Shaping a nanobody to the PH domain of ADAP2

A histidine sits between a glycine and a proline in a loop of the rat PH domain from Arf-GAP with dual PH domain-containing protein 2 (ADAP2), offering a ring that can both pack and hydrogen bond. This domain is our target, and the binder is a 124-residue nanobody. All structures and outcomes here come from computer prediction, and real binding may differ.

Target: PGDREGFLWKRGRDNSQFLRRRFVLLSREGLLKYYTKEEGKTPKAIINIKDLNATFQTEKIGHPHGLQITYRKEGQTRNLFVYHDSGKEIVDWFNALRAARL

Starting nanobody: QVKLEESGGGSVQTGGSLRLTCAASGRTSSIGSMGWFRQAPGKEREFVSGIGWSDGLAGYADSVKGRFTISRDNAKNTVDLQMNSLKPEDTAIYYCAAKVAVRPREEEVEVTYWGQGTQVTVSS

Co-folded model of the target and the binder:
């Protein structure tokens, strides 16, 4: 499995509107990062892939091509809700995350 | 800047079928996806089905899988929802929605445009 980078629509704070965020998967390091600025160098979040699980989700996201990424941080369960306008793209993200976990 | 108009609602008995249509007009070039939500009295609006505008790939809420089919017509800027095997719990106002990317500042934001809704009533 290789690295992957791209943009996903991510639900913002307080279940607000979706915002376009850059996601970076570093397979060898086992990390998923995302950034709040398109050109930013400091990630908003860094998630250890062994601590996450991704599932397809439509109802909670309100979009046909979405993922619910559940992970633990400081003993708390957290959820990222992301989607892409392309169904193929979201499937490729799901597969990349799954492969990186193995 | 995107206008959505629903049609096709009405009353049917349990087991019946209806087909909803939503026509989009205005600045439709930036639509990323379209779909349907519904709201029953006293309940929150819930996702029913959606379809990616460019790739035509559909998704459905669990409660409607196998009974509802969404399709699109890019030339007419329409989406249809074919609703079969209707049940009383499908009774709701059905709203068409279009999701559009806009860039009001440095970041892109998703905006949802809504139709006025069309009533679907399924009797026992």

Numbering runs sequentially along each chain, without an antibody scheme. The histidine is the target's His63, and the nanobody's Ser33 and Phe47 both meet it. Nearby, CDR2 reaches the target's His65 and Gly87, while CDR3 lies along the strands carrying Trp9 and Gln17 to Arg21. Each candidate mutates the working design, the best nanobody so far, and is judged against it.

1. S33A/G50S is predicted to weaken binding severely. The binder's Ser33, in CDR1, hydrogen bonds to the target's His63, which alanine cannot do, while Gly50 in CDR2 only grazes the target's Pro64. No reliable complex emerges, and either mutation could be responsible.

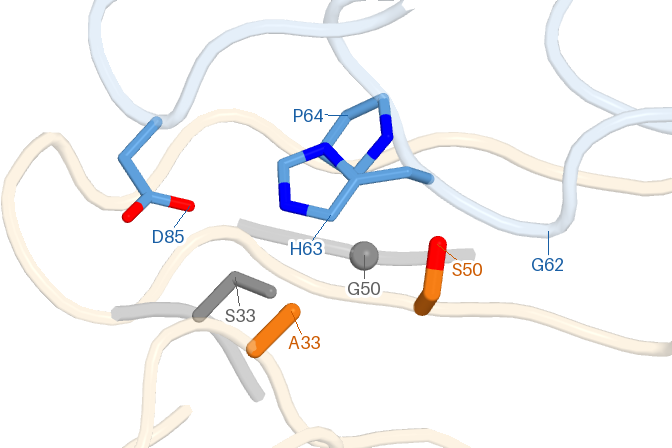
S33A/G50S near the target's Gly62, His63, Pro64 and Asp85, with old side chains in gray, new ones in orange and target residues in blue. Here and below, any dashes link polar atoms that lie close in one sampled model; the description keeps to bonds found in a majority of the models.

2. With S33Y/L57V, predicted binding is greatly reduced. A large ring replaces the serine beside the target's His63, and valine shortens the CDR2 leucine that rests against the target's Gly87. Either might disturb the fit, but without a dependable pose the new contacts are unknown.

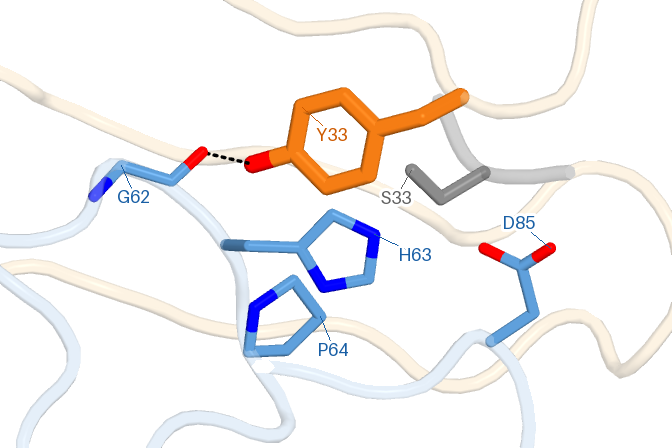
S33Y with the target's Gly62, His63, Pro64 and Asp85.

3. G59L/E110F is predicted to be strongly deleterious. The binder's Gly59 lies at the edge of the target's Pro64, and Glu110 in CDR3 nestles among the target's Trp9, Phe18 and Tyr83. Phenylalanine might seem suited to such aromatic company, yet the complex becomes uncertain. Added bulk at either position is a possible cause.

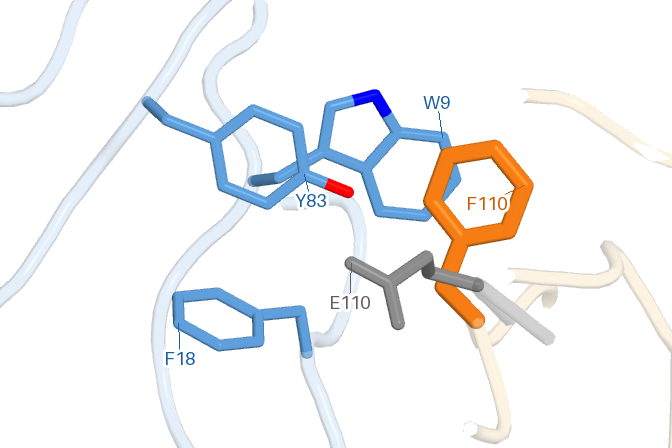
E110F beside the target's Trp9, Phe18 and Tyr83.

4. G32R/R103Q is predicted to weaken binding. The new Arg32 in CDR1 forms a salt bridge with the target's Asp85, but Gln103 in CDR3 gives up the one to the target's Glu38. The binder's backbone bonds to the target's His65 and Thr58 also disappear, so the new charge pair comes with losses across the interface.

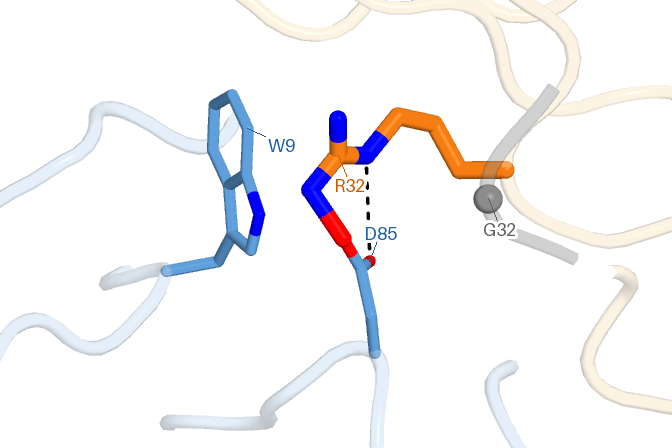
G32R with the target's Trp9 and Asp85.

5. Predicted binding is reduced by G50S/R103A. The binder's Ser50 merely brushes the target's Gly62 to Pro64, and Ala103 cannot pair with the target's Glu38. The framework residues Phe37 and Phe47 lose contact with the target's Gly62 and His63, respectively. Both substitutions of Arg103 suggest that its salt bridge is useful, though neither comes alone.

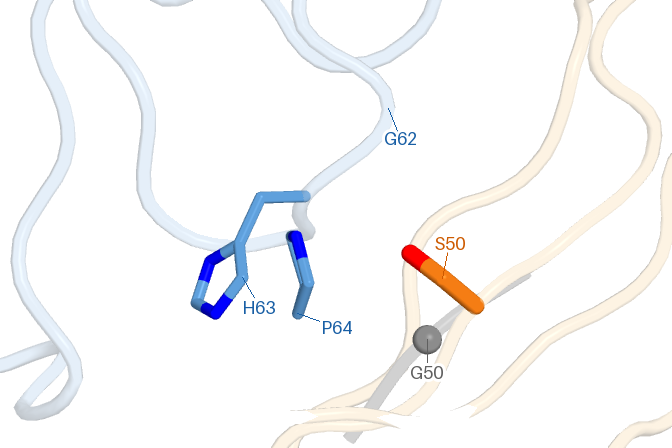
G50S next to the target's Gly62, His63 and Pro64.

6. G52L/L57T is predicted to be deleterious. In CDR2, Leu52 now presses against the target's His63, Pro64, Asp85 and Ser86, where glycine made scant contact. Thr57 touches the target's His65 but lacks leucine's backbone bond to it and its contact with Gly87. The framework also loosens around the His63 loop, suggesting that the added packing displaces existing contacts.

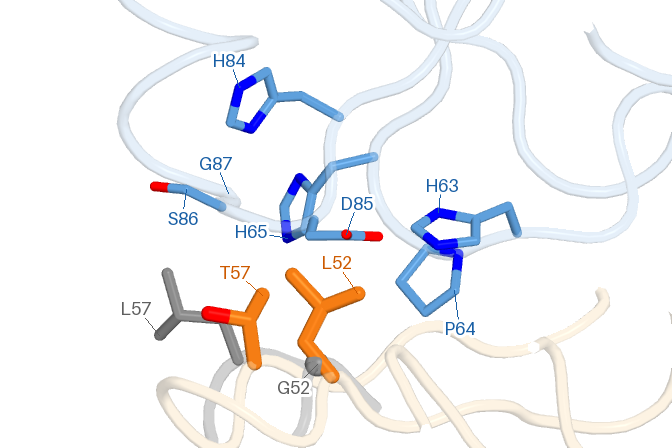
G52L/L57T between the target's His63 to His65 and His84 to Gly87.

7. G52S leaves predicted binding essentially unchanged. The binder's Ser52 leans on the target's His65 and, like nearby Ser54, hydrogen bonds to the backbone of the target's Asp85. However, backbone bonds to the target's His65 and Thr58 are lost. Gains and losses appear to cancel, and the working design keeps its glycine.

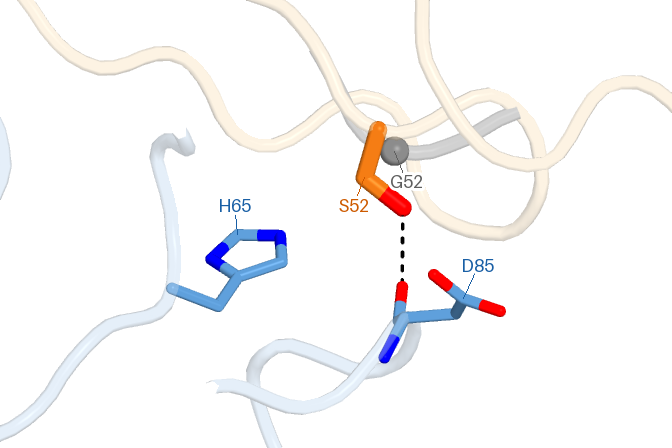
G52S with the target's His65 and Asp85.

8. For S33N/I51M, predicted binding is reduced. The binder's Asn33 retains the hydrogen bond to the target's His63 and adds one to Asp85, while Met51 stays as marginal to the target's Pro64 as isoleucine was. These contacts do not explain the decline.

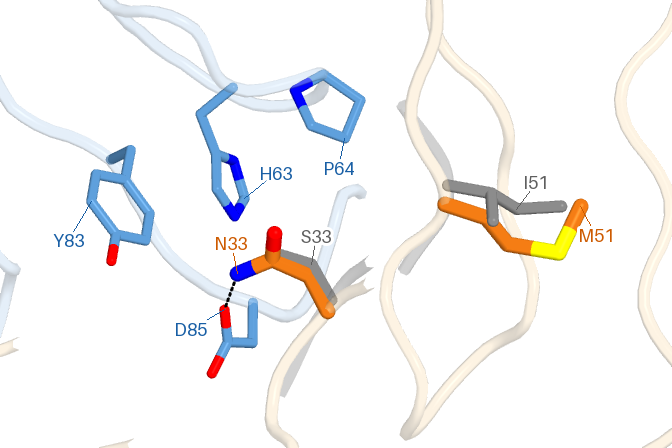
S33N/I51M near the target's His63, Pro64, Tyr83 and Asp85.

9. G50K is predicted to weaken binding sharply. A long, charged side chain replaces the binder glycine that skims the target's Pro64, and no trustworthy pose results. This mutation comes alone, so position 50 is responsible, perhaps because the loop leaves little room there.

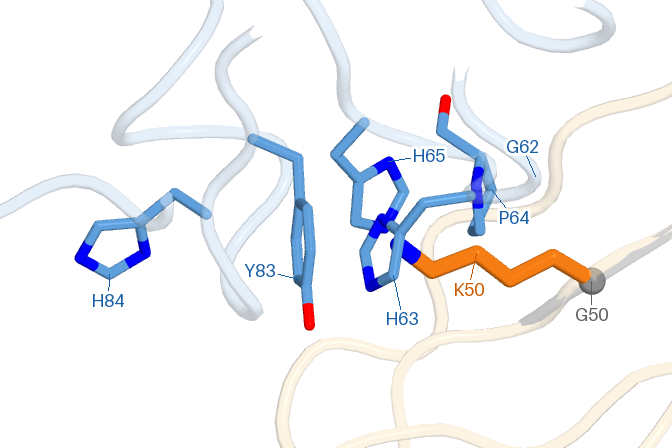
G50K laid onto the earlier design's pose, with the target's Gly62 to His65, Tyr83 and His84.

10. D55T/L57F is predicted to be highly deleterious. Both mutations alter CDR2 residues that meet the target's Gly87 at the start of a helix, Asp55 by a hydrogen bond to its backbone and Leu57 by packing. Carboxylates suit the exposed amides at helix starts, so threonine may be a poor substitute, but the pose is too uncertain to assign blame.

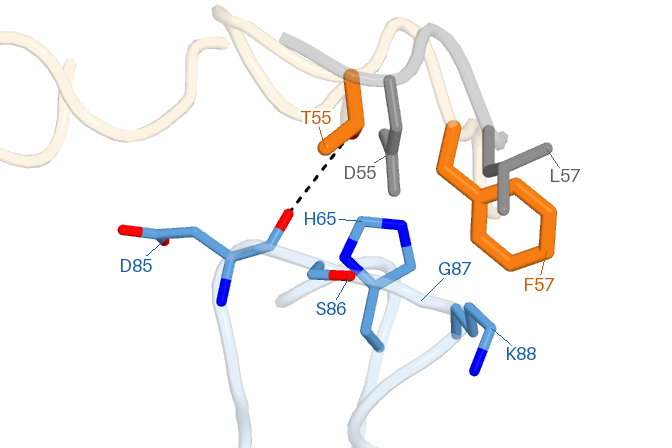
D55T/L57F by the target's His65 and Asp85 to Lys88.

11. With G50R, predicted binding is again greatly reduced. Like lysine, arginine puts a long, positive side chain where the binder's glycine approaches the target's Pro64, and the complex cannot be placed with confidence. Crowding would fit both results, although charge could contribute.

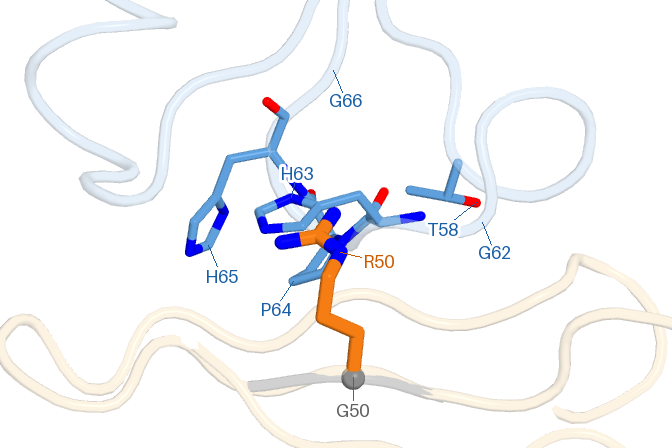
G50R laid onto the earlier design's pose, with the target's Thr58 and Gly62 to Gly66.

12. E110Q is predicted to be neutral. The binder's Gln110 keeps the contact with the target's Trp9, the backbone pairing with Phe18 and the hydrogen bond to Tyr83, while packing less against the latter two rings. The negative charge seems dispensable, but the mutation is not carried forward.

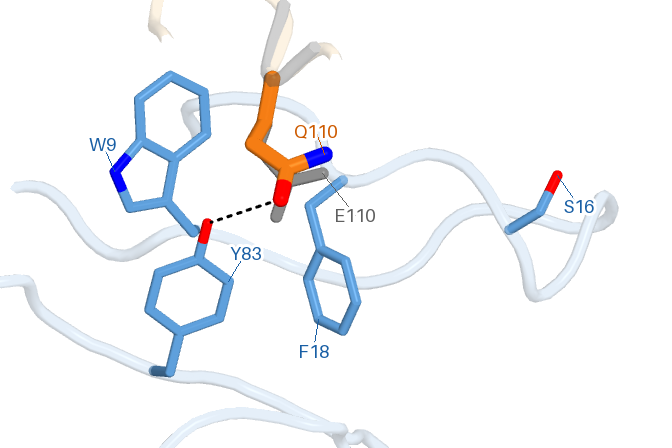
E110Q with the target's Trp9, Ser16, Phe18 and Tyr83.

13. K99R/E110A is predicted to strengthen binding greatly. In CDR3, Lys99 hardly reached the target, whereas Arg99 hydrogen bonds to the backbone of the target's Ile61 and Gly62 and to Tyr83. Ala110 relinquishes Tyr83 but keeps the Trp9 contact and the backbone pairing with Phe18. Arginine's broad polar tip may anchor the loop, with alanine making room, though their contributions cannot be separated. This becomes the working design.

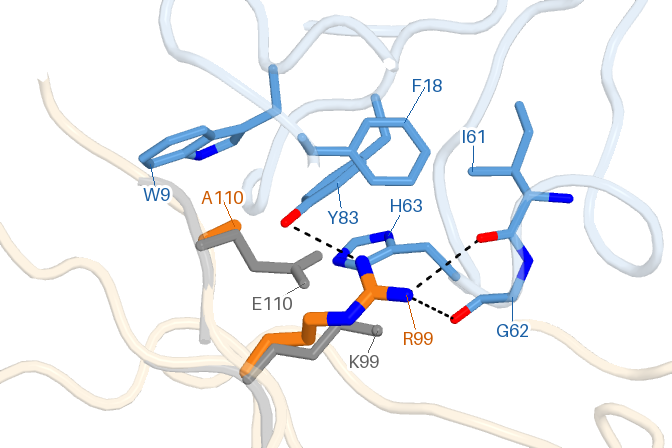
K99R/E110A among the target's Trp9, Phe18, Ile61 to His63 and Tyr83.

14. Predicted binding is greatly reduced by D55T/R99S. Serine is probably too short to reproduce the binder's Arg99 bonds to the target's loop and Tyr83, and threonine again replaces the aspartate facing the target's Gly87. No credible pose remains to show which change matters more.

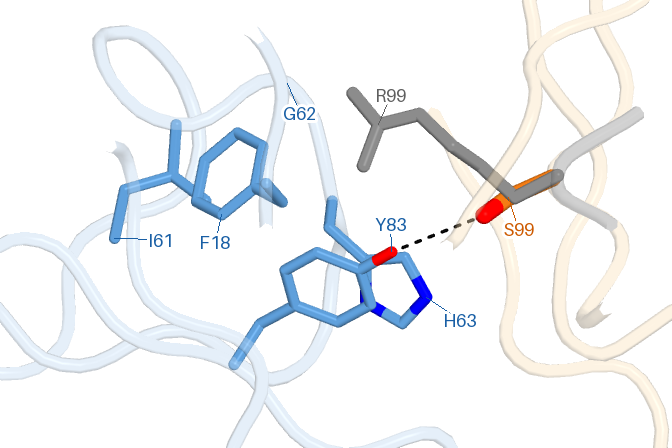
R99S with the target's Phe18, Ile61 to His63 and Tyr83.

15. G50F/D55Y is predicted to be strongly deleterious. The binder's Phe50 lies against the target's Pro64, and Tyr55 trades aspartate's bond to Gly87 for packing with the target's Asp85 and Ser86. Meanwhile, the binder's Ser33, Phe37 and Phe47 lose packing at Gly62 and His63, as though the new rings prop the surfaces apart.

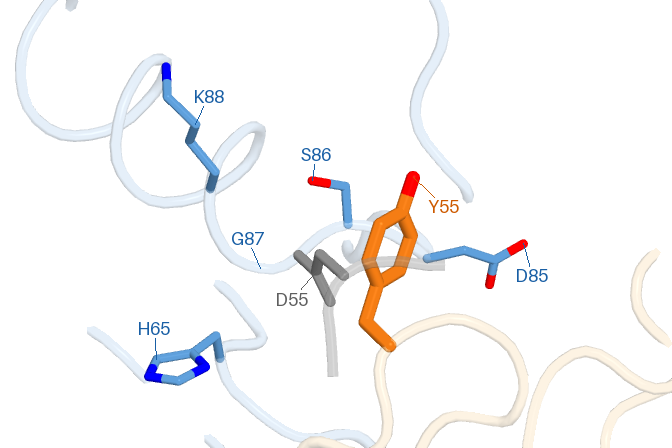
D55Y beside the target's His65 and Asp85 to Lys88.

16. S33Y/V109T is predicted to weaken binding substantially. The binder's Tyr33 still touches the target's His63, but its hydrogen bond goes to the Gly62 backbone, and both framework phenylalanines lose contacts with this loop. Thr109 in CDR3 meets the target's Gln17 and Leu19 as valine did. Tyrosine's bulk is the likelier cause, although a cost from the more polar threonine cannot be excluded.

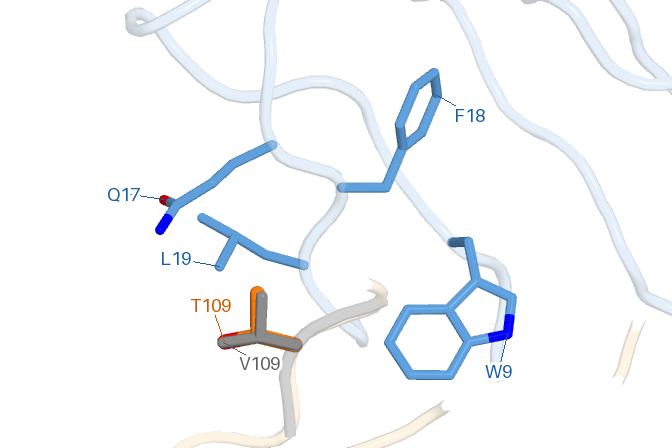
V109T with the target's Trp9, Gln17, Phe18 and Leu19.

17. With R99Y, predicted binding is improved. The binder's Tyr99 gives up arginine's bonds to the target's Ile61 and Tyr83, keeps one to the Gly62 backbone and lays its ring against Gly62 and His63. The binder's Ser33 and Asp55 also gain hydrogen bonds to the target's Asp85 and Ser86, respectively. A side chain that both bonds and packs seems to suit this loop, and the mutation is kept.

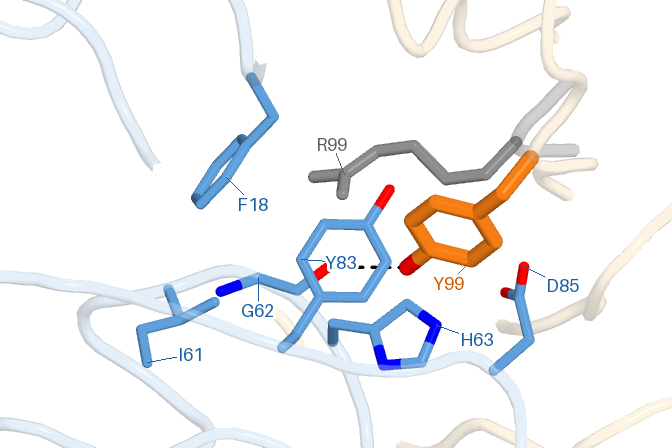
R99Y with the target's Phe18, Ile61 to His63, Tyr83 and Asp85.

The best design overall carries K99Y/E110A relative to the start. Its modelled interface is confident, and its predicted binding is greatly improved.

Final nanobody: QVKLEESGGGSVQTGGSLRLTCAASGRTSSIGSMGWFRQAPGKEREFVSGIGWSDGLAGYADSVKGRFTISRDNAKNTVDLQMNSLKPEDTAIYYCAAYVAVRPREEEVAVTYWGQGTQVTVSS

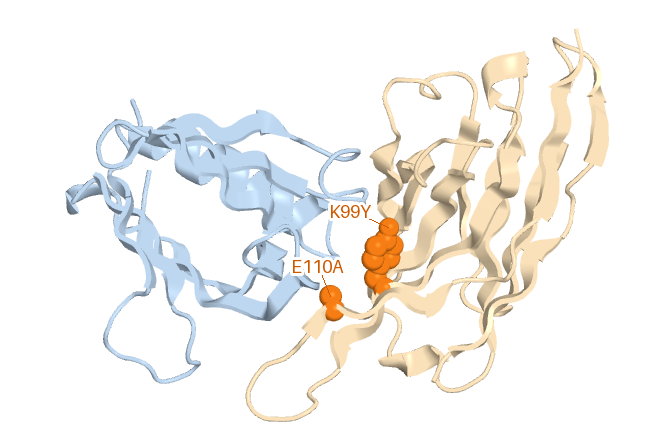
The whole final complex, with the target in pale blue, the binder in pale orange and the side chains that differ from the start as orange spheres.

The predictions favor a binder that closely surrounds the target's Gly62, His63 and Pro64. Binder position 99 does best with tyrosine, which reaches the loop backbone and packs against the histidine. A small polar Ser33 and the aromatic Phe37 and Phe47 complete that grip, with Asp55 and Leu57 holding the nearby helix start at Gly87.

Along the target's strands, the favored design pairs the backbones of binder residues 108 and 110 with Arg20 and Phe18, and sets Val109 against Leu19. Alanine serves at 110 alongside arginine or tyrosine at 99. The binder's Arg103, Glu107 and Glu108 offer opposite charges to the target's Glu38, Arg21 and Arg20, although the two glutamates remain untested.

The clearest thing to avoid is a long, charged side chain at binder position 50, where glycine is favored. Replacing Ser33, Asp55, Leu57 or Arg103 also accompanies weaker predicted binding, though only in paired mutations. Above all, the predictions favor adding contacts while preserving the framework's fit against the His63 loop.